Q: Which residue stands out at this site on the lysozyme inhibitor LprI-like N-terminal domain-containing protein from Vibrio ezurae?

A: An arginine on a helix, touched by both chains of the starting antibody Fv. All structures and outcomes here are computed, with each change's effect inferred from a modelled interface rather than measured.

Q: The target sequence is MGMNDCYAKEYQSWDSELNRAYNALGGSNNEGLKIAQRDWIRFRDSQLNYLKAEFDNRQGTKWILEYDVLRNRLIKEQVERLQIIYHTDN

The starting Fv is VH: QVQLLESGAVLARPGTSVKISCKASGFTITDYAMHWVKQRPGQGLEWIGGNEPDDGDPMYDPKFQGRVTITADTSTSTVFMELSSLRSEDTAVYYCARVYFPGLAYWGQGTLVTVSS VL: DIQMTQSPSSLSASVGDRVTITCKASQDIKGDLSWYQQKPEKAPKSLIYYSDLLADGVPSRFSGSGSGTDYTLTISSLQPEDFATYYCLQLRVLPSTFGGGTKVEIK

Folding the sequences together gives this model.
Amino acid sequence: MGMNDCYAKEYQSWDSELNRAYNALGGSNNEGLKIAQRDWIRFRDSQLNYLKAEFDNRQGTKWILEYDVLRNRLIKEQVERLQIIYHTDN
Amino acid sequence: QVQLLESGAVLARPGTSVKISCKASGFTITDYAMHWVKQRPGQGLEWIGGNEPDDGDPMYDPKFQGRVTITADTSTSTVFMELSSLRSEDTAVYYCARVYFPGLAYWGQGTLVTVSS
Amino acid sequence: DIQMTQSPSSLSASVGDRVTITCKASQDIKGDLSWYQQKPEKAPKSLIYYSDLLADGVPSRFSGSGSGTDYTLTISSLQPEDFATYYCLQLRVLPSTFGGGTKVEIK
């Protein structure tokens, strides 16, 4: 219960960092980045949907915590990727 | 936990101004563009304007140019839209929404502005 | 300005039906189109971004497709909670423009 709230707050913090990095690289005016970000969102969702499909019929709530951990890892990795690109340009 | 809470309904006279607030919680408002959308009673949605995070200056639909001002106060996590020289056709619900990627996510509950003589 | 022609303006359907709603842009918008659901007296809810990306928490019976000027929202098996008005929005050219809306009513 409280662990899910912590993971949700962590995710929102990473989402803010992701949006900052995205916009620092030109955001919606950067066509290549927009395509790359669309593909990343689709990738994120496919990974999370696969996990949900594999474990939803099996048992209780353990997979929900692993879902939250994976979700946070996926967005953190994307933030770091965009930050590397930003630092390369600057 | 992301929420946008708009200010209460307004009754205004033609020729006056209204300033609507949109208080954000659960995120940092400087990290996202915020857009405003109008809906007249029984009508569809109409884009008004918004800020853009890449260059900073607000953008407005030309039919509102000169009458709309979008500002933000980061210390209170609040975005504002001020509409001046009110007309009867400005009677509508006004929504704020957070931009995420190419789209609008997380909408305020709407603010009814009624303009009557 | 880009004009968005959404059709039909309304339709009647039964639970379980496949529903298709279209938006046509007056010029190429390169997939920069999103879909929203609105119920009476409620704020719009995001369904689809960038022509075909499902927003968080949106059921998989919703899908988007299209490119260029022609875009489609599909509900594969209509549920009771899907009776609402649906809007498209182009975000390619400012000012951004909504379609006129499609009211989906229970038959």
């Amino acid at each position: 219960m409280g662990m899910n709230d912590c993971y949700a707050k962590e995710y929102q913090s990473w989402d803010s960092e992701l949006n900052r990095a995205y916009n620092a690289l030109g955001g919606s005016n950067n066509e290549g980045l927009k395509i790359a970000q669309r593909d990343w969102i689709r990738f994120r969702d496919s990974q999370l949907n696969y996990l949900k499909a594999e474990f939803d019929n099996r048992q209780g709530t353990k997979w929900i915590l692993e879902y939250d951990v994976l979700r946070n890892r996926l967005i953190k990795e994307q933030v770091e990727r965009l930050q590397i690109i930003y630092h390369t340009d600057n | 936990q992301v929420q946008l809470l708009e200010s209460g309904a307004v009754l205004a006279r033609p020729g006056t101004s209204v300033k609507i607030s949109c208080k954000a919680s659960g995120f940092t408002i400087t990290d996202y563009a915020m857009h405003w959308v109008k809906q007249r009673p029984g009508q569809g949605l109409e884009w008004i304007g918004g800020n853009e995070p890449d260059d900073g200056d607000p953008m407005y639909d030309p039919k509102f140019q000169g009458r709309v001002t979008i500002t933000a106060d980061t210390s209170t996590s609040t975005v504002f839209m001020e509409l001046s020289s009110l007309r009867s056709e400005d009677t509508a619900v006004y929504y704020c929404a957070r931009v995420y990627f190419p789209g609008l996510a997380y909408w305020g509950q709407g603010t009814l502005v009624t303009v009557s003589s | 300005d880009i004009q968005m022609t959404q059709s039909p303006s309304s339709l009647s359907a039964s639970v379980g039906d496949r529903v298709t709603i279209t938006c046509k842009a007056s010029q190429d918008i390169k997939g920069d189109l999103s879909w929203y659901q609105q119920k009476p007296e409620k704020a719009p809810k995001s369904l689809i971004y960038y022509s075909d990306l499902l927003a968080d928490g949106v059921p998989s019976r919703f899908s988007g497709s299209g490119s260029g000027t022609d875009y489609t929202l599909t509900i594969s098996s209509l549920q009771p909670e899907d009776f609402a008005t649906y809007y498209c929005l182009q975000l390619r050219v400012l000012p951004s423009t909504f379609g006129g809306g499609t009211k989906v009513e229970i038959k």

How are residues labelled?

A: Numbering is sequential along each chain. HC and LC mark the binder's heavy and light chains; unmarked residues, like that arginine, Arg38, are the target's. The baseline is the best design so far.

Q: The first mutant combines HC P102F, HC G103S and LC L53I. In CDR-H3, HC Pro102 grazes Lys34 and HC Gly103 has no steady contact; LC Leu53, in CDR-L2, lies against Arg38, Ile41 and Arg42. Is binding predicted to strengthen or weaken?

A: Predicted to weaken. HC Phe102 reaches Lys34, Gln37, Arg38 and Ile41, but LC Ile53 loses Arg38, and CDR-H1 gives up some packing. The added bulk may shift the fit, though no change is isolated.

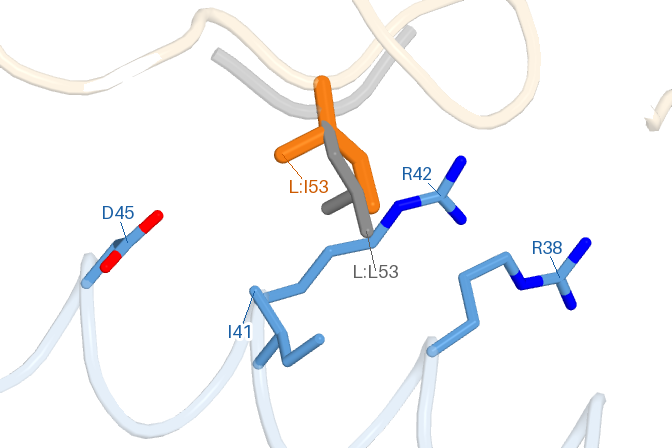
LC L53I beside Arg38, Ile41 and Arg42, with the old side chain gray, the new one orange and target residues blue. Throughout, dashed lines are the polar contacts of just the one model drawn; only those that persist from model to model count as bonds in the text.

Q: Take HC D31E, HC F101H, LC D52V and LC L53Y. HC Asp31 forms a salt bridge with Arg20, and LC Asp52 with Arg38 and Arg42. HC Phe101 rests on Tyr22, Lys34, Gln37, Arg38 and Ile41, near LC Leu53's patch. What happens to engagement?

A: It is probably far weaker, with no reliable placement on the target. Removing an acid from the arginines while making a buried ring more polar could both cost.

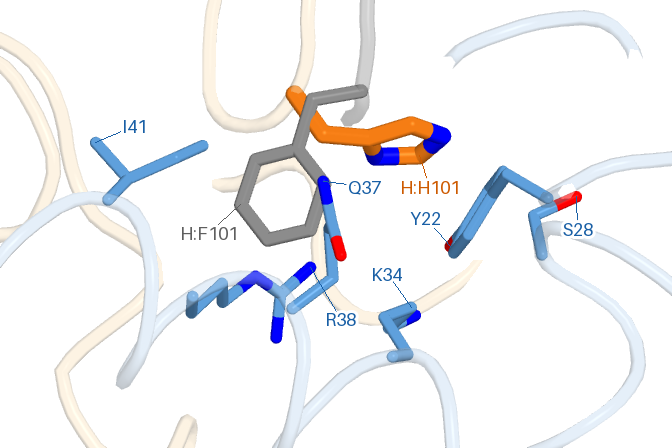
HC F101H with Tyr22, Gln37, Arg38 and Ile41.

Q: HC Tyr32, in CDR-H1, hydrogen-bonds to Gln12, Asp15 and the Ser16 backbone; HC Asp54, in CDR-H2, brushes Asn23; HC Phe101 sits between Tyr22 and Ile41. Are HC Y32F, D54V and F101Y likely to make the binder stickier?

A: No, likely much less sticky. The model finds no convincing pose, so contacts cannot identify the cause.

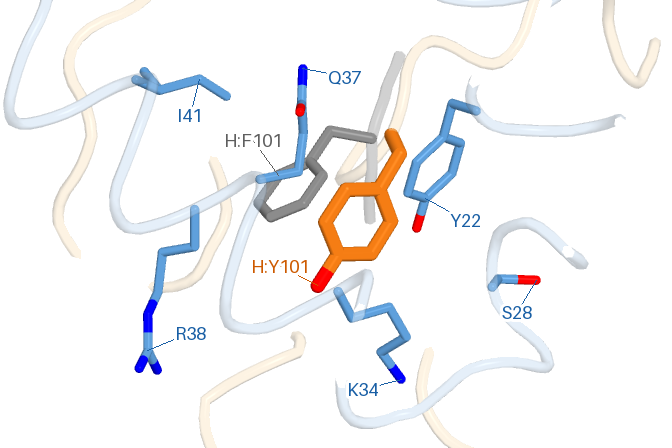
HC F101Y with Tyr22, Lys34, Gln37 and Ile41.

Q: Consider HC T28S, HC D54V, HC Y100Q and LC G31D. HC Thr28 skims Ser16, HC Asp54 skims Asn23, and HC Tyr100 lightly meets Asp15, Ile41 and Arg44. LC Gly31, in CDR-L1, has no steady partner. Does this mutant hold on as well?

A: Yes, and predicted to hold better, so all four changes enter the baseline. HC Gln100 hydrogen-bonds to Asp15 and LC Asp31 forms a salt bridge with Arg38, while HC Ser28 and Val54 make no lasting contact. The new polar pairings plausibly help, but neither is tested alone.

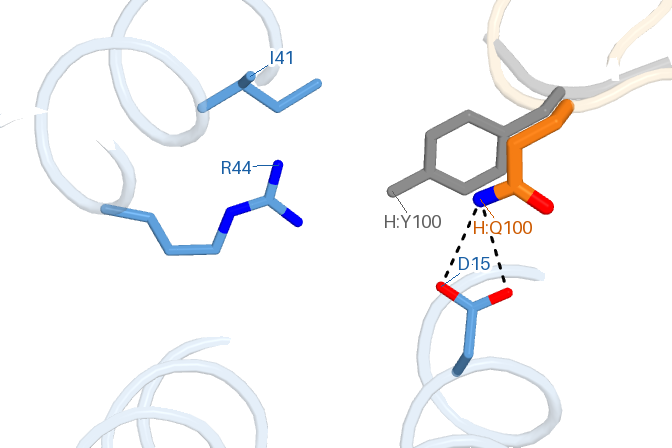
HC Y100Q with Asp15, Ile41 and Arg44.

Q: HC Y32F alone removes the hydroxyl from a tyrosine that hydrogen-bonds around Gln12 and Asp15. Does it improve binding?

A: No, the prediction is roughly neutral, and the baseline stays. The hydrogen bonds go, but the ring still lies on Ser16 and Asn19. Perhaps those bonds barely outweigh the ones the same groups make with water.

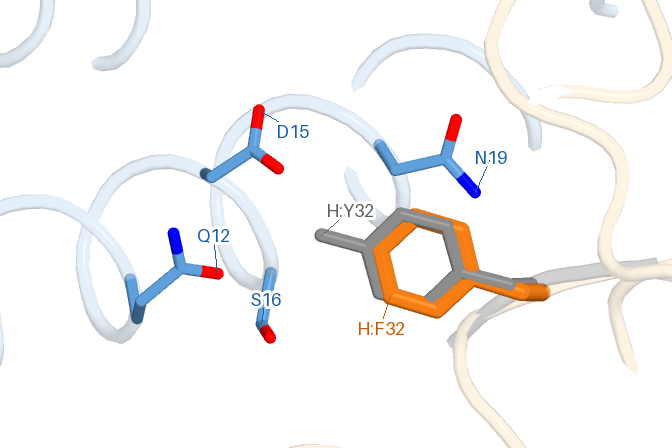
HC Y32F with Gln12, Asp15, Ser16 and Asn19.

Q: Next is HC F27Y with LC D31N, Y50L and L53I. HC Phe27 grazes Gln12 and Ser16, while LC Asp31, Tyr50 and Leu53 all contact Arg38. Stronger or weaker?

A: Predicted to be far weaker, with no dependable pose. Arg38's surroundings lose a charge and an aromatic ring at once, which may be too much.

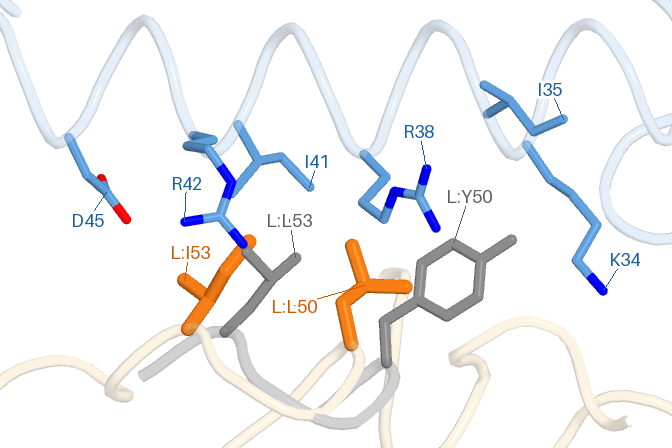
LC L53I and Y50L with Lys34, Arg38, Ile41 and Arg42.

Q: HC F101Y alone adds a hydroxyl to the ring lying between Tyr22 and the helix bearing Arg38. What is the consequence for engagement?

A: Probably weaker engagement. The tyrosine keeps Tyr22 and Ile41 and gains Leu18, but leaves Lys34, Gln37 and Arg38. Its hydroxyl finds no target partner here and may displace the ring.

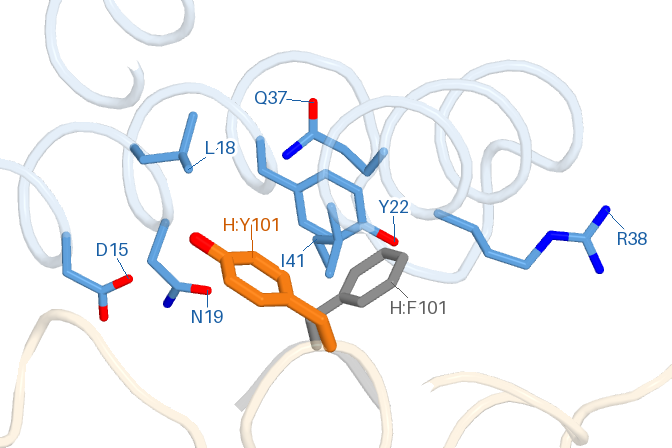
HC F101Y with Leu18, Tyr22, Gln37 and Ile41.

Q: HC F101T, LC D52E and LC L53D replace that ring, the acid pairing with Arg38 and Arg42, and the leucine on Ile41. Is the mutant stickier?

A: No, likely far less sticky, and no pose is trustworthy. Threonine and aspartate would cover Ile41 poorly, and nearby positive charge apparently cannot compensate.

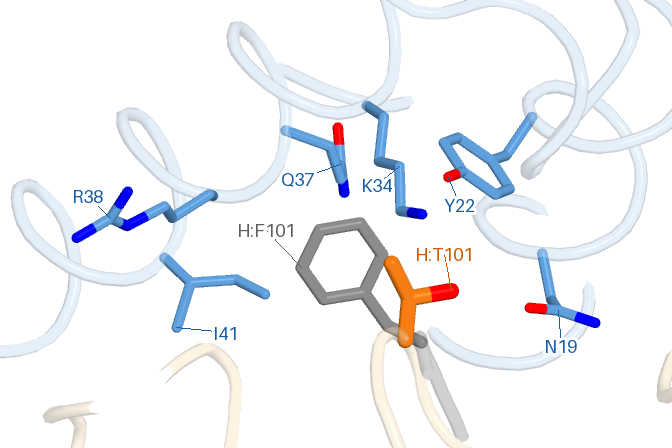
HC F101T with Tyr22, Arg38 and Ile41.

Q: Now take HC Y32D, HC F101P, LC Y50L and LC L53Q. The old residues lie on Ser16 and Asn19, on Tyr22, on Lys34 and Arg38, and on Ile41, respectively. Does it still hold on?

A: It is expected to hold far less well, and its placement is uncertain. Three aromatic rings disappear and a new acid could repel Asp15, so several causes are plausible.

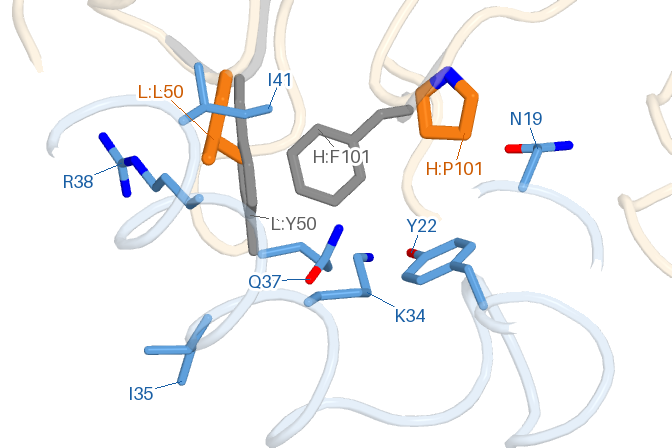
HC F101P and LC Y50L, laid onto the earlier design's pose, with Tyr22, Lys34, Arg38 and Ile41.

Q: HC Pro58, in CDR-H2, has no steady target contact. Does HC P58L improve binding?

A: Yes, by prediction, and it joins the baseline. The leucine makes no steady contact either, but HC Val54 now meets Gly26, HC Asp31 packs against Arg20, and HC Arg98 hydrogen-bonds to Gln12. Removing proline's backbone constraint may let the loop settle differently.

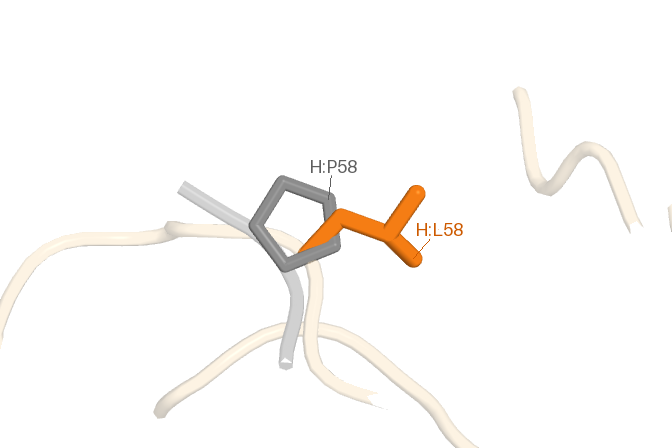
HC P58L, with no target residue close enough to draw.

Q: In this baseline HC Phe101 still spans Tyr22, Lys34, Gln37, Arg38 and Ile41. Is HC F101Y predicted to strengthen or weaken binding here?

A: To weaken it greatly. The tyrosine hydrogen-bonds to Lys34 and touches Tyr22 and Ser28, but abandons Gln37, Arg38 and Ile41. LC Tyr49 also loses Ile41. The new bond seems a poor trade for that packing.

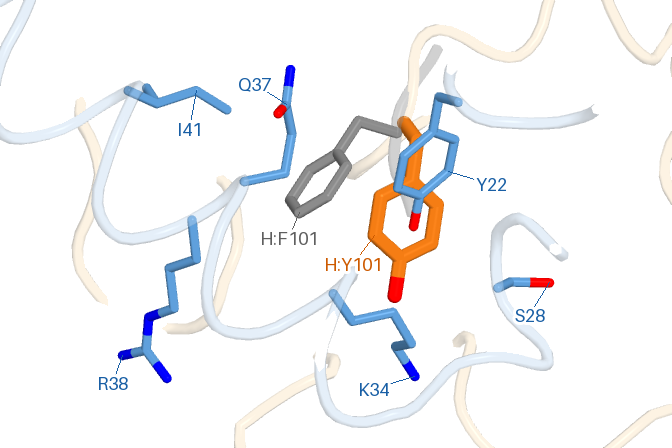
HC F101Y with Tyr22, Ser28, Lys34 and Ile41.

Q: Combine HC F101Y with HC D31F and LC Y50Q. Besides the ring on Tyr22, these replace Arg20's salt-bridge partner and the tyrosine on Lys34 and Arg38. What happens to engagement?

A: It is probably far weaker, and the pose changes. HC Phe31 takes over the patch around Tyr22 and Ile41, while HC Tyr101 and LC Gln50 move to Asn49. That patch seems to attract aromatic rings, even in a poorer arrangement.

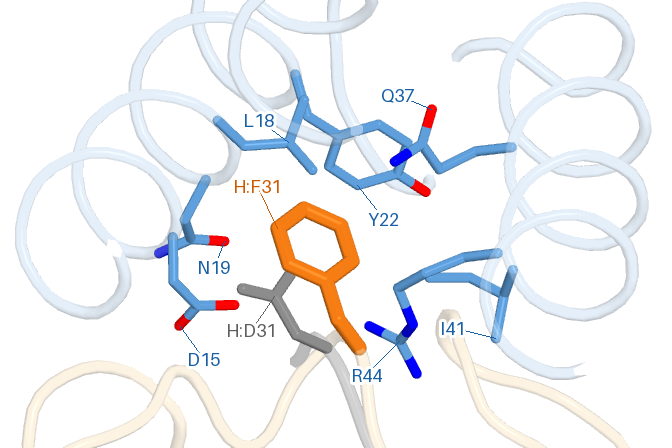
HC D31F, with the old binder laid onto the new pose, beside Leu18, Tyr22, Gln37 and Ile41.

Q: LC Leu53 currently rests on Ile41 and Arg42. Is LC L53I alone likely to make the binder stickier?

A: No, likely much less sticky. Isoleucine touches Arg38 and Ile41 but loses Arg42, while LC Asp31 and Tyr49 lose packing too. Branching nearer the backbone may disturb the fit, although the chemistry is almost identical.

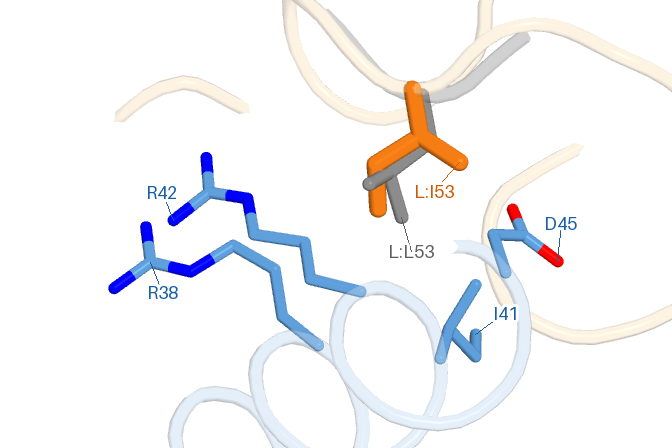
LC L53I with Arg38, Ile41 and Arg42.

Q: HC Phe27, in CDR-H1, now lies against Gln12. Does HC F27Y hold on as well?

A: No, it is predicted to hold far less well. The ring keeps Gln12, but HC Arg98 loses its bond to that residue and LC Tyr49 leaves Ile41. These modest shifts do not readily explain so large a drop.

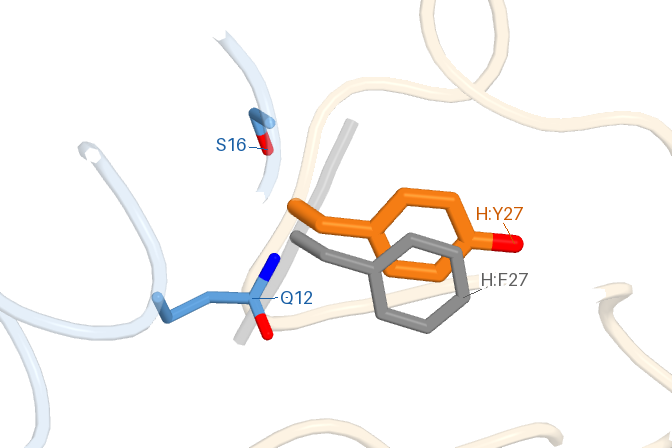
HC F27Y with Gln12 and Ser16.

Q: LC Asp52, in CDR-L2, pairs with Arg38 and Arg42. Does LC D52W improve binding?

A: No, predicted binding is far worse. Tryptophan lies against both arginines, but the salt bridges vanish and LC Asp31 loses its packing on Arg38. This spot appears to prefer charge to bulk.

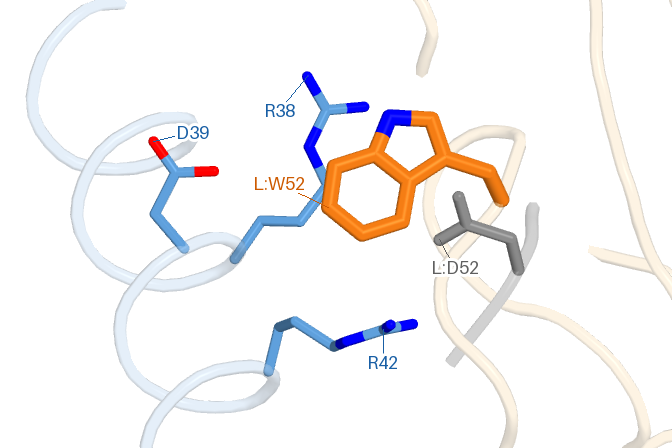
LC D52W with Arg38, Asp39 and Arg42.

Q: Take HC Y32F, F101Y and P102A together. HC Tyr32 bonds to Gln12 and Asp15, HC Phe101 sits between Tyr22 and Ile41, and HC Pro102 has no steady contact. Stronger or weaker?

A: Predicted to be stronger, and all three are kept. HC Tyr101 retains Tyr22, Gln37 and Ile41 and hydrogen-bonds to Gln37. HC Phe32 lies on Ser16 and Asn19, HC Ala102 grazes Ser28, and LC Tyr50 gains hydrogen bonds to Tyr22 and Ser28. Replacing the neighbouring proline may let HC Tyr101 seat properly, but P102A is never isolated.

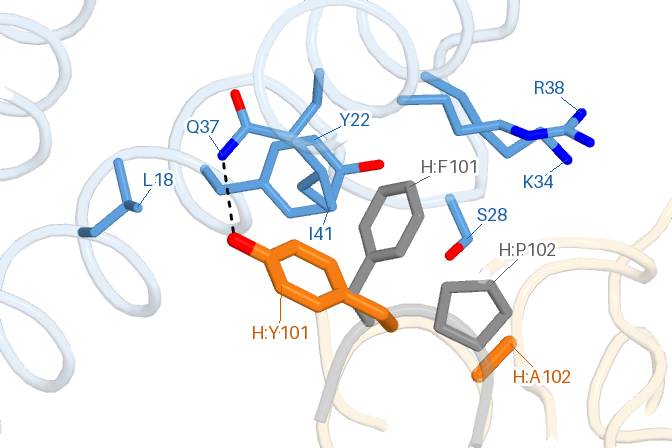
HC F101Y and P102A with Tyr22, Ser28, Gln37 and Ile41.

Q: Which design is best overall?

A: That mutant, predicted to bind far better than the start. It carries HC T28S, Y32F, D54V, P58L, Y100Q, F101Y and P102A, plus LC G31D.

Its sequence is VH: QVQLLESGAVLARPGTSVKISCKASGFSITDFAMHWVKQRPGQGLEWIGGNEPVDGDLMYDPKFQGRVTITADTSTSTVFMELSSLRSEDTAVYYCARVQYAGLAYWGQGTLVTVSS VL: DIQMTQSPSSLSASVGDRVTITCKASQDIKDDLSWYQQKPEKAPKSLIYYSDLLADGVPSRFSGSGSGTDYTLTISSLQPEDFATYYCLQLRVLPSTFGGGTKVEIK

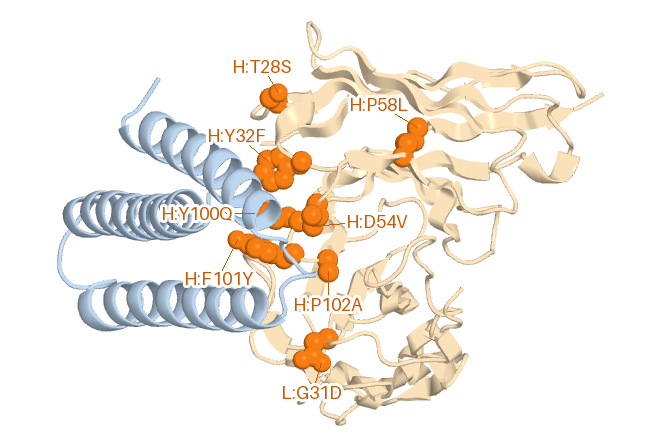
The whole final complex, target pale blue and binder pale orange, with side chains that differ from the start as orange spheres.

Q: What does this target want from a binder?

A: The predictions favor acids facing its basic residues: LC Asp31 and Asp52 at Arg38, the latter also reaching Arg42, LC Asp32 at Lys34 and HC Asp31 at Arg20. Asp15 takes HC Arg98 and Gln100. They favor an aromatic at HC 101 against Tyr22 and Ile41, with LC Tyr50 and Leu53 packing nearby, while HC 32 accepts either phenylalanine or tyrosine.

They disfavor tryptophan at LC 52, isoleucine at LC 53, tyrosine at HC 27 and stripping several rings at once. Tyrosine at HC 101 is disfavored on its own, and is part of a predicted gain only alongside HC Phe32 and Ala102.